User: The target is a DUF2867 domain-containing protein from Alphaproteobacteria.

Target sequence: MPKARKVAFPVESQLHRNLDQAFYSDAFETDLVDASLTPVAIATRALASTPGWVEGLVELRDRIVSLFRLKQVGRLKLAGGARSLSEPAVGDAFSIFRVVFVDSSELVLGIDDTHLDVRMSFLKRLTDSRASYVVSSWVKTHNVLGRVYMLPVAPVHRLLVSLMMRGVRM

Starting nanobody, numbered sequentially: QLQLVESGGGLVQAGGSMRLSCAASGTVRIFRMGWHRQAPGKQRELVAKIILSYPSYDDSVKGRFTISRDNTKNTVYLQMNSLKVEDTAVYYCAALDVNKPNEDYWGQGTQVTVSS

Computed backbone of the complex, before any changes:
Amino acid sequence: MPKARKVAFPVESQLHRNLDQAFYSDAFETDLVDASLTPVAIATRALASTPGWVEGLVELRDRIVSLFRLKQVGRLKLAGGARSLSEPAVGDAFSIFRVVFVDSSELVLGIDDTHLDVRMSFLKRLTDSRASYVVSSWVKTHNVLGRVYMLPVAPVHRLLVSLMMRGVRM
Amino acid sequence: QLQLVESGGGLVQAGGSMRLSCAASGTVRIFRMGWHRQAPGKQRELVAKIILSYPSYDDSVKGRFTISRDNTKNTVYLQMNSLKVEDTAVYYCAALDVNKPNEDYWGQGTQVTVSS
């Protein structure tokens, strides 16, 4: 059974250069059996493979988040230039996220709001002997309310990411 | 293997409404479904997509079109209201199978014609 392991925040990630701005960050790595998968494909399977009770926990987290977001604004729209479902462009909607960055090695998804910015990275690593992927989280807070919100949310988030990676057998 | 069958197209007057359906066959898990359209002389463009339960829309159709999904029938719908002549196009259903996430699957297309 593949297991997610906590690792150092990957230096090759687009998020690493701003790591010092994060109020919270983590990274989890597991083996990638199919080395031909793109970061977009990895994220697709990870998000699609969430067990039903984990979805219940995500919904509870979302309710808690909405209680602290009195004036959250933002609408998801399609970015210009997107022509297929399998190759999203920067700015495209991806579930509740928006694509911030994408290339052959990394997909970065994001949510920006008045209290905090969230980034989630799916990074593919290839070595001569194996392939793996790293799911990284990066959160920047804008105010005291954002920092207070992260106290209860951060441990729940770690659990949910770990369970998501264990549920995907890539 | 995944097959997509569109239905519901045809002729409608401007200001009218039409509902397109796309049924996916096979024993597959579909992560994303979407509708593209191609007007005469234009490039195919993504009009609406739904990822899990989260829809998104091109600005030209936002507020007029609604994409929805019935997982029990493995079917996605596009409800088109307040149709305009510029909505005239061949509409294509597309889907992404979780098990083959690098590939898009396409339907045959259905013609939608909006007359003034």

Expert: Every structure and binding effect discussed here is computed rather than measured.

User: Judge the binder's R29Q variant: does binding drop?

Expert: Yes, it is predicted to drop. R29 in CDR1 hydrogen-bonds to the backbone of target A48. The shorter glutamine may not reach, though the variant cannot be placed reliably.

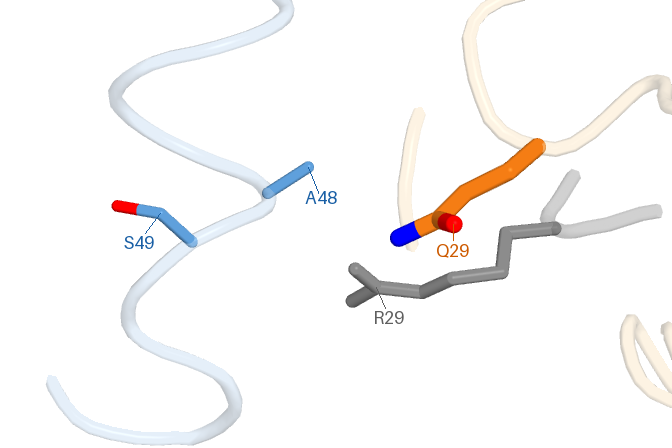
R29Q near target A48 and S49, with the old side chain gray, the new one orange and target residues blue. Only one of the repeated predictions is pictured each time, with dashes for its possible hydrogen bonds; some don't hold up in repeat predictions, and the text doesn't count them.

User: Suppose E103P were present. Would this be a poorer binder?

Expert: Yes, a poorer one, by prediction. E103 in CDR3 only grazes target S86, which explains little. The variant's pose is uncertain; proline might distort the loop.

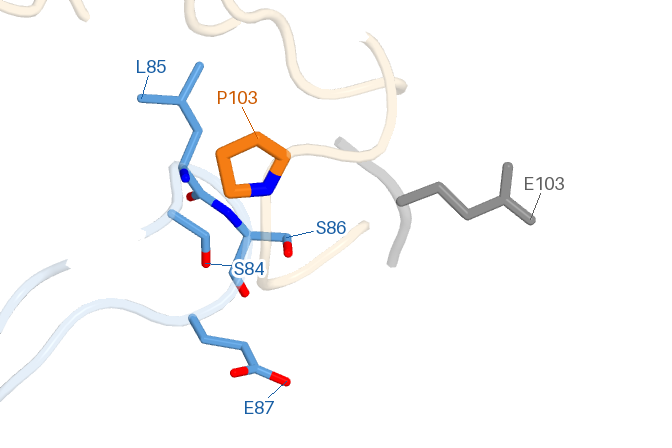
E103P laid onto the earlier pose, beside target S84 to E87.

User: Does L52Y+Y57M+L96A push affinity up or down?

Expert: Down, as computed. Beforehand, binder L52 brushes target S95, Y57 bonds backbone to backbone with target L78, and L96 rests on target L85 and S86. No dependable pose emerges afterward, and no single swap can be blamed.

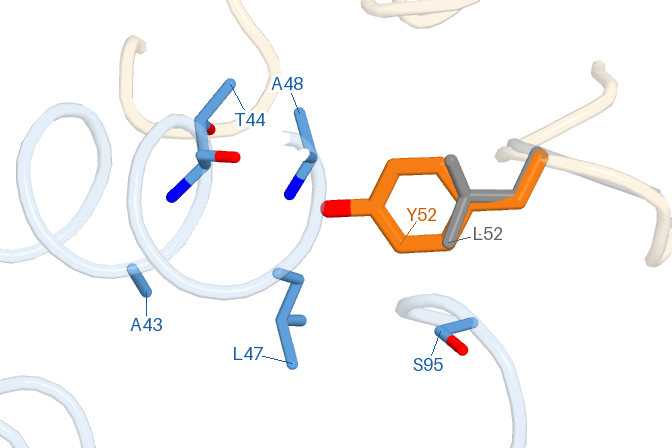
L52Y laid onto the earlier pose, near target L47, A48 and S95.

User: Say whether R29T+Y54R+A94V hurts or helps.

Expert: It hurts predicted binding. Besides R29, it replaces binder Y54, lying against target S95 and I96, and binder A94, against target L85. The new contacts are uncertain, leaving the cause open.

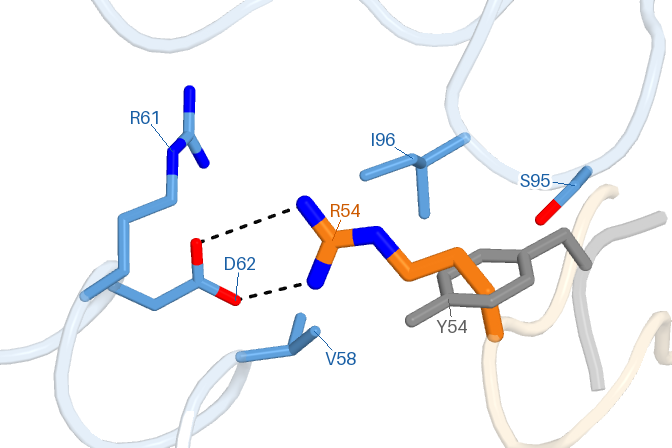
Y54R near target V58, D62, S95 and I96.

User: Up, down, or flat: binding after F31S+D58F?

Expert: Down, in the prediction. Binder F31 nestles among target T44, L47, A48 and F94, while binder D58 skims target L78. Losing the aromatic ring is a plausible cause, but the swaps come together and yield no trustworthy pose.

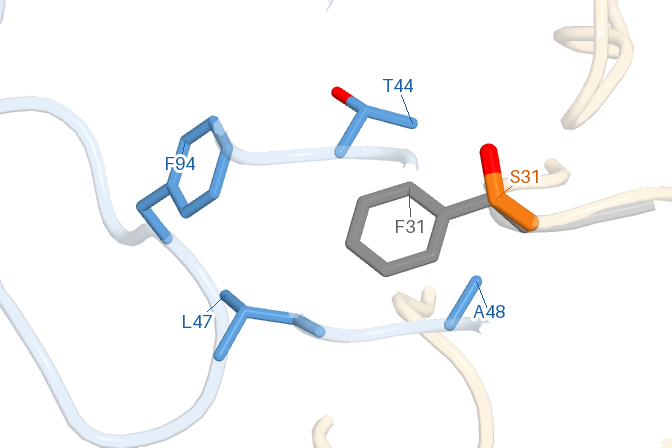
F31S laid onto the earlier pose, among target T44, L47, A48 and F94.

User: If the binder carried L96I+N99D, would binding get stronger?

Expert: Yes, it is expected to strengthen, and this becomes the working design. Binder I96 keeps leucine's packing against target L85 and S86. D99 loses asparagine's backbone hydrogen bond to target R45, while binder Y54 gains contact with target V58. These changes do not clearly explain the gain.

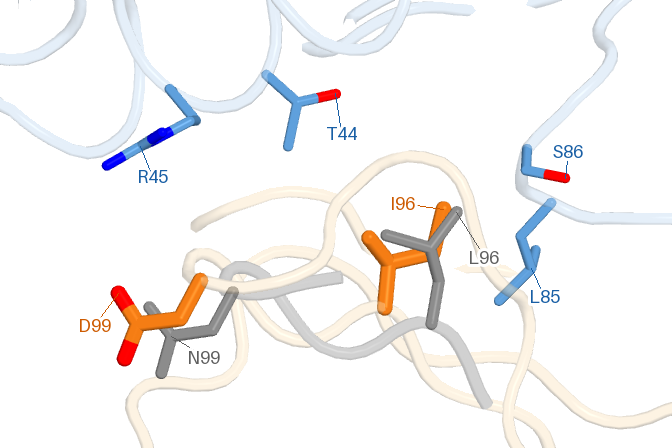
L96I+N99D with target T44, R45, L85 and S86.

User: Judge R32E+D104Y: does binding drop?

Expert: Yes, modelled binding drops. Binder R32 hydrogen-bonds to target T44 and the L85 backbone, whereas E32 finds no lasting partner. Binder D104 hydrogen-bonds along target S84 to S86, whereas Y104 merely leans on L85. The pose shifts, pulling binder F31 off target L47 and A48.

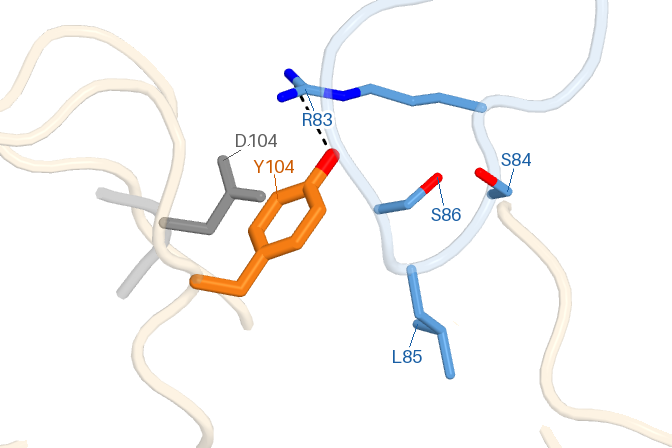
D104Y beside target R83 to S86.

User: Suppose Y54V+Y57V were present. Would the binder be poorer?

Expert: No, it is predicted to be about as good, and the working design stays. Binder V54 still covers target S95 and I96 but loses V58. Binder V57 loses the backbone bond to target L78. New packing of binder L52 against target L47 may compensate.

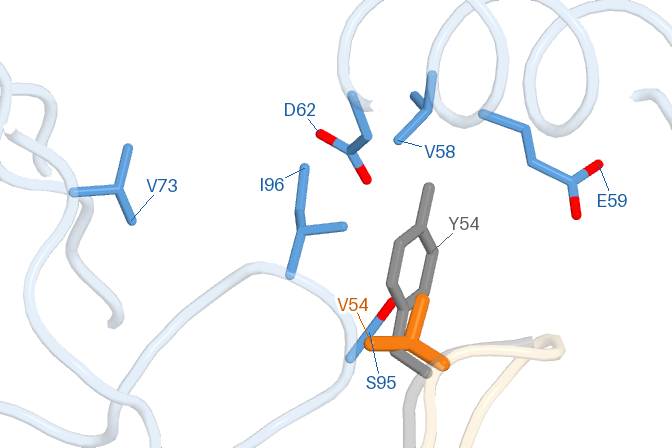
Y54V near target V58, S95 and I96.

User: Does D104Q push affinity up or down?

Expert: Neither direction, the prediction suggests, so it is not kept. Glutamine retains packing against target L85 and S86 and a hydrogen bond to S86, but loses aspartate's other bonds as the pose shifts. The negative charge therefore seems dispensable.

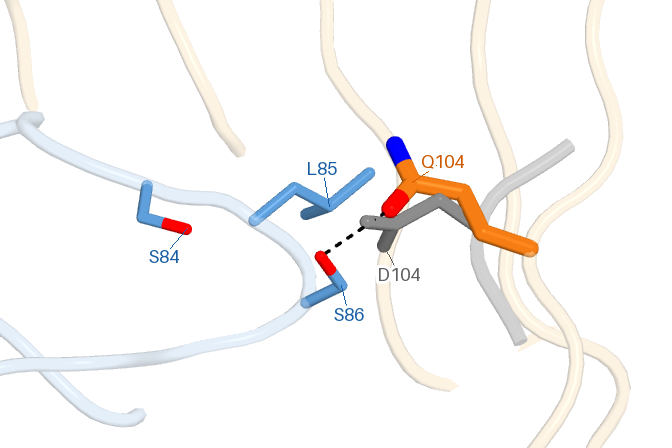
D104Q beside target S84, L85 and S86.

User: Say whether S53H hurts or helps.

Expert: Neither, as modelled, so serine stays. Binder S53 hydrogen-bonds to target E59, while H53 bonds to and rests against target E55. Binder L52 and Y54 lose some packing, and the trade looks even.

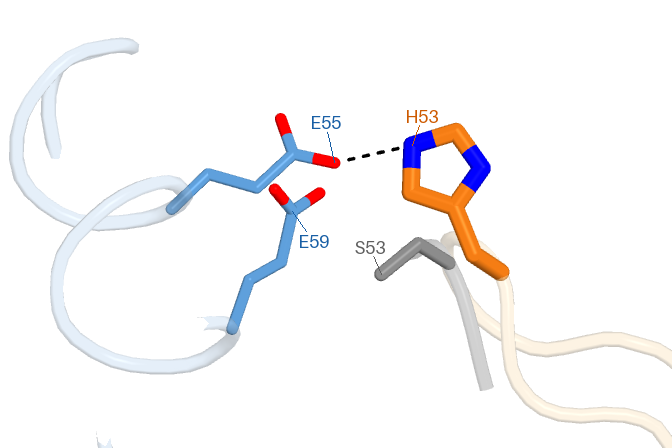
S53H with target E55 and E59.

User: Up, down, or flat: binding after R32V?

Expert: Up, by a large predicted margin, and the swap joins the working design. Valine gives up arginine's hydrogen bonds and its contact with target F94, keeping only the packing against target L85. A compact nonpolar side chain may suit this hydrophobic spot better than a partly buried charge. That would also fit the round with R32E, although D104Y accompanies it.

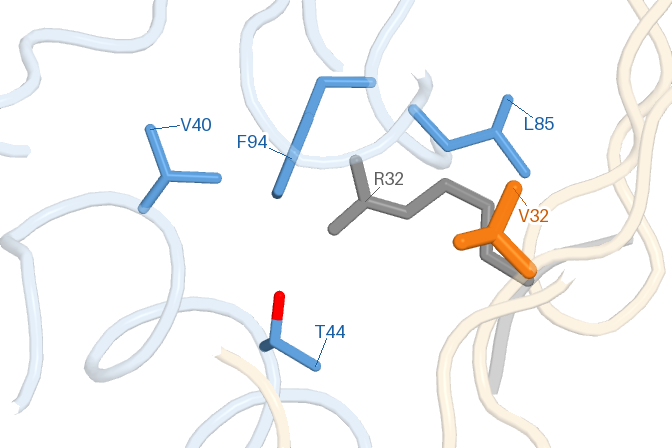
R32V among target V40, T44, L85 and F94.

User: If the binder carried I96N+P101T, would binding get stronger?

Expert: No, it is predicted to weaken greatly. Polar N96 hardly reaches target L85 and S86, where isoleucine sits snugly. Binder P101 spans target L37, A41, T44 and R45; threonine keeps A41 and T44 and adds a backbone bond to S86. Binder N102 also lets go of target S36 and L37. Lost nonpolar packing probably contributes.

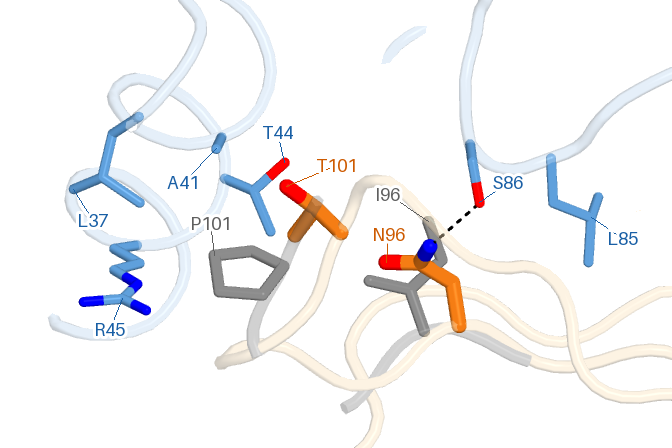
I96N+P101T with target L37, A41, T44, R45, L85 and S86.

User: Judge P55L: does binding drop?

Expert: Yes, computed binding drops. Binder P55 only grazes target L76, and leucine makes no stable contact. Binder F31 also loses target F94, so the effect may be indirect, through the shape of CDR2.

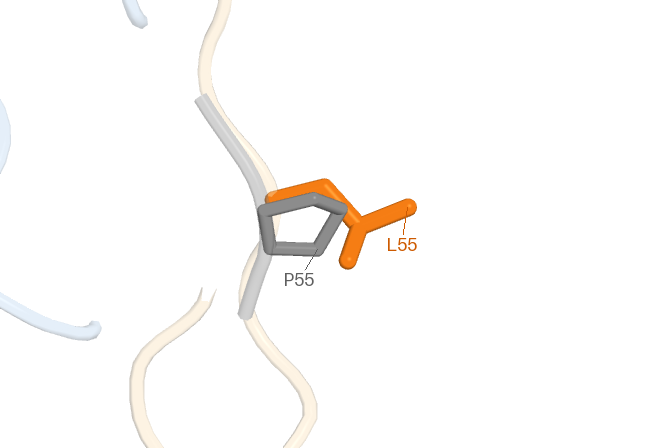
P55L, with no target residue close enough to draw.

User: Suppose D58S+P101E were present. Would the binder be poorer?

Expert: Yes, far poorer, by prediction. Binder position 58 skims target L78 either way, but E101 loses all of proline's packing, and neighboring N102 detaches from target S36 to T38. This points toward glutamate suiting that largely nonpolar patch badly, though the swap is not isolated.

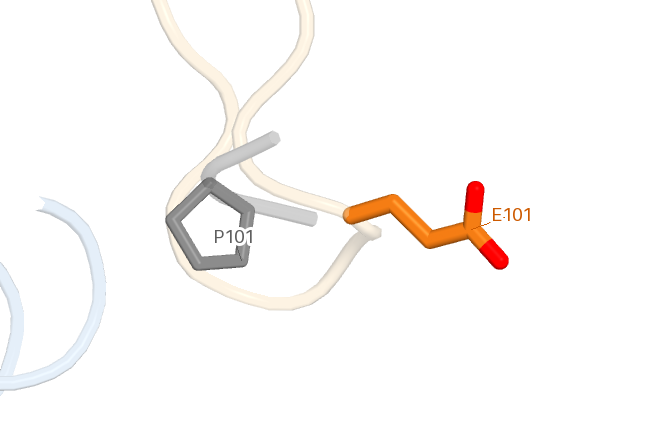
P101E, with the old binder laid onto the new pose and no target residue close enough to draw.

User: Does M33L+L52Y+S56E push affinity up or down?

Expert: Down, as modelled. Binder position 33 still just brushes target L85, and Y52 gains hydrogen bonds to the target backbone at L47 and A48. Binder E56 trades serine's packing along target L76 to L78 for contact with A93 and salt bridges to R75 and R98. However, binder L46 and K49 both leave target L78, which may outweigh the new polar contacts.

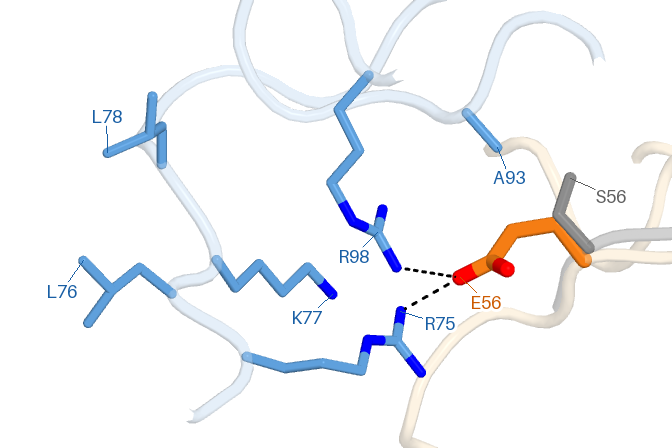
S56E with target R75 to L78, A93 and R98.

User: Say whether F31Y+M33V+A94R hurts or helps.

Expert: It hurts severely in the prediction. Binder F31 occupies the patch around target L47 and F94, while binder M33 and A94 face target L85. An added hydroxyl or a bulky charge could fit poorly there, but no reliable pose shows it.

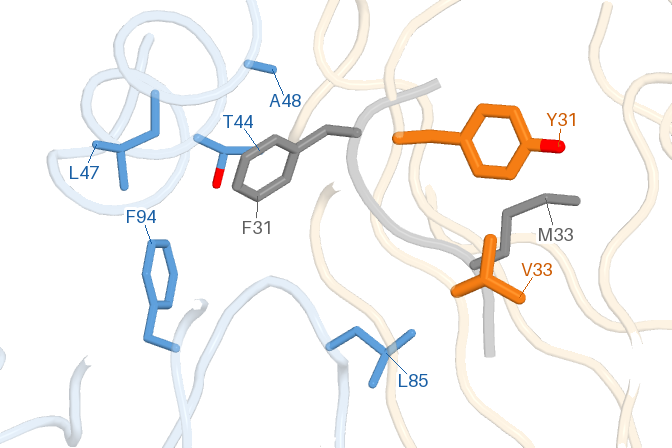
F31Y+M33V with target T44, L47, A48, L85 and F94.

User: Up, down, or flat: binding after S56K+D104Y?

Expert: Sharply down, as computed. Binder S56 lies along target L76 to L78, and D104 bonds to target S84 to S86. The variant's placement is uncertain. Larger side chains may crowd these stretches, though neither swap appears alone.

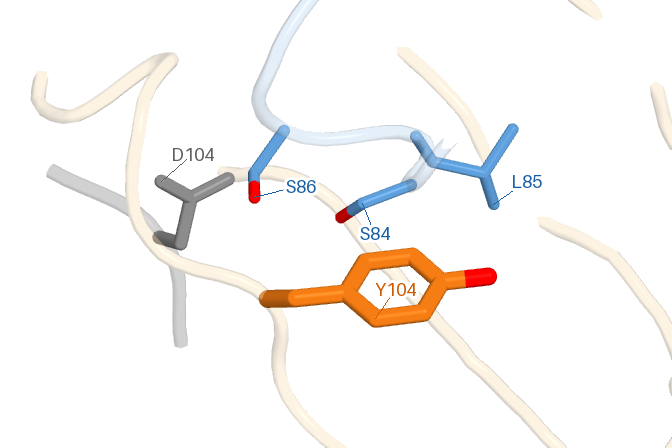
D104Y beside target S84, L85 and S86.

User: If the binder carried L52R+I96V+D97T, would binding get stronger?

Expert: Yes, it is expected to strengthen, and all three swaps are kept. Where binder L52 makes only glancing contact, arginine forms a salt bridge with target E55 and hydrogen-bonds to the backbone of L47 and T50. Binder V96 maintains packing against target L85 and S86, and T97 brushes target T44, where aspartate has no steady contact. Arginine offers the most visible explanation, but the credit belongs to the set.

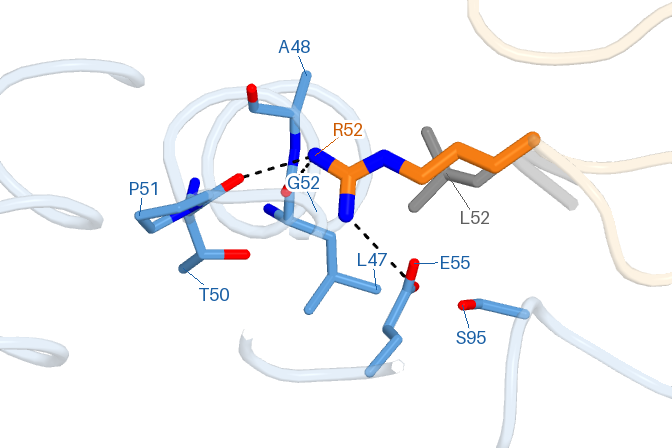
L52R near target L47, T50, E55 and S95.

User: Which design comes out best, and what does this target want?

Expert: The best carries R32V+L52R+L96V+D97T+N99D. Its modelled interface is confident, and it is predicted to bind far better than the start.

Final sequence: QLQLVESGGGLVQAGGSMRLSCAASGTVRIFVMGWHRQAPGKQRELVAKIIRSYPSYDDSVKGRFTISRDNTKNTVYLQMNSLKVEDTAVYYCAAVTVDKPNEDYWGQGTQVTVSS

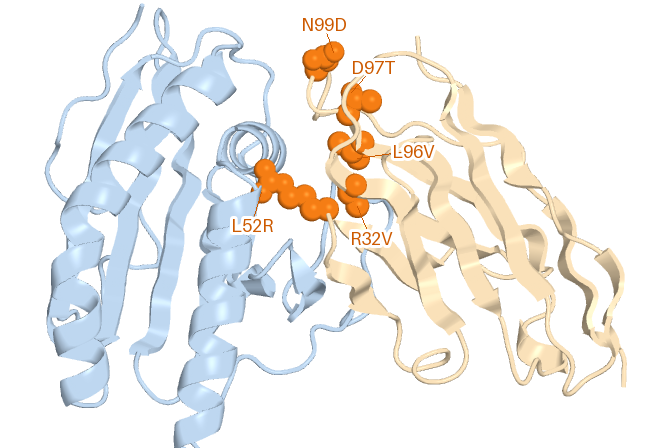
The final complex, with the target pale blue, the binder pale orange and side chains that differ from the start as orange spheres.

The predictions favor compact nonpolar side chains around target L85, supplied by binder V32, A94 and V96, with the clearest evidence at position 32. They also favor keeping binder F31 against target L47 and F94, P101 against target L37 and the adjoining helix, and L46 and K49 against target L78.

Around that core, they favor binder R29 reaching the target backbone and, less certainly, R52 pairing with target E55. Binder position 104 accepts aspartate or glutamine to hydrogen-bond with target S86, and binder positions 53, 54 and 57 tolerate some change.

They disfavor E103P and P55L, even though both sites hardly meet the target. Combined swaps also suggest avoiding charge at binder positions 32, 94 and 101, a polar residue at 96, long charged side chains at 56 and tyrosine at 104. Added hydrogen bonds and salt bridges seem to improve predicted binding only when the hydrophobic packing survives.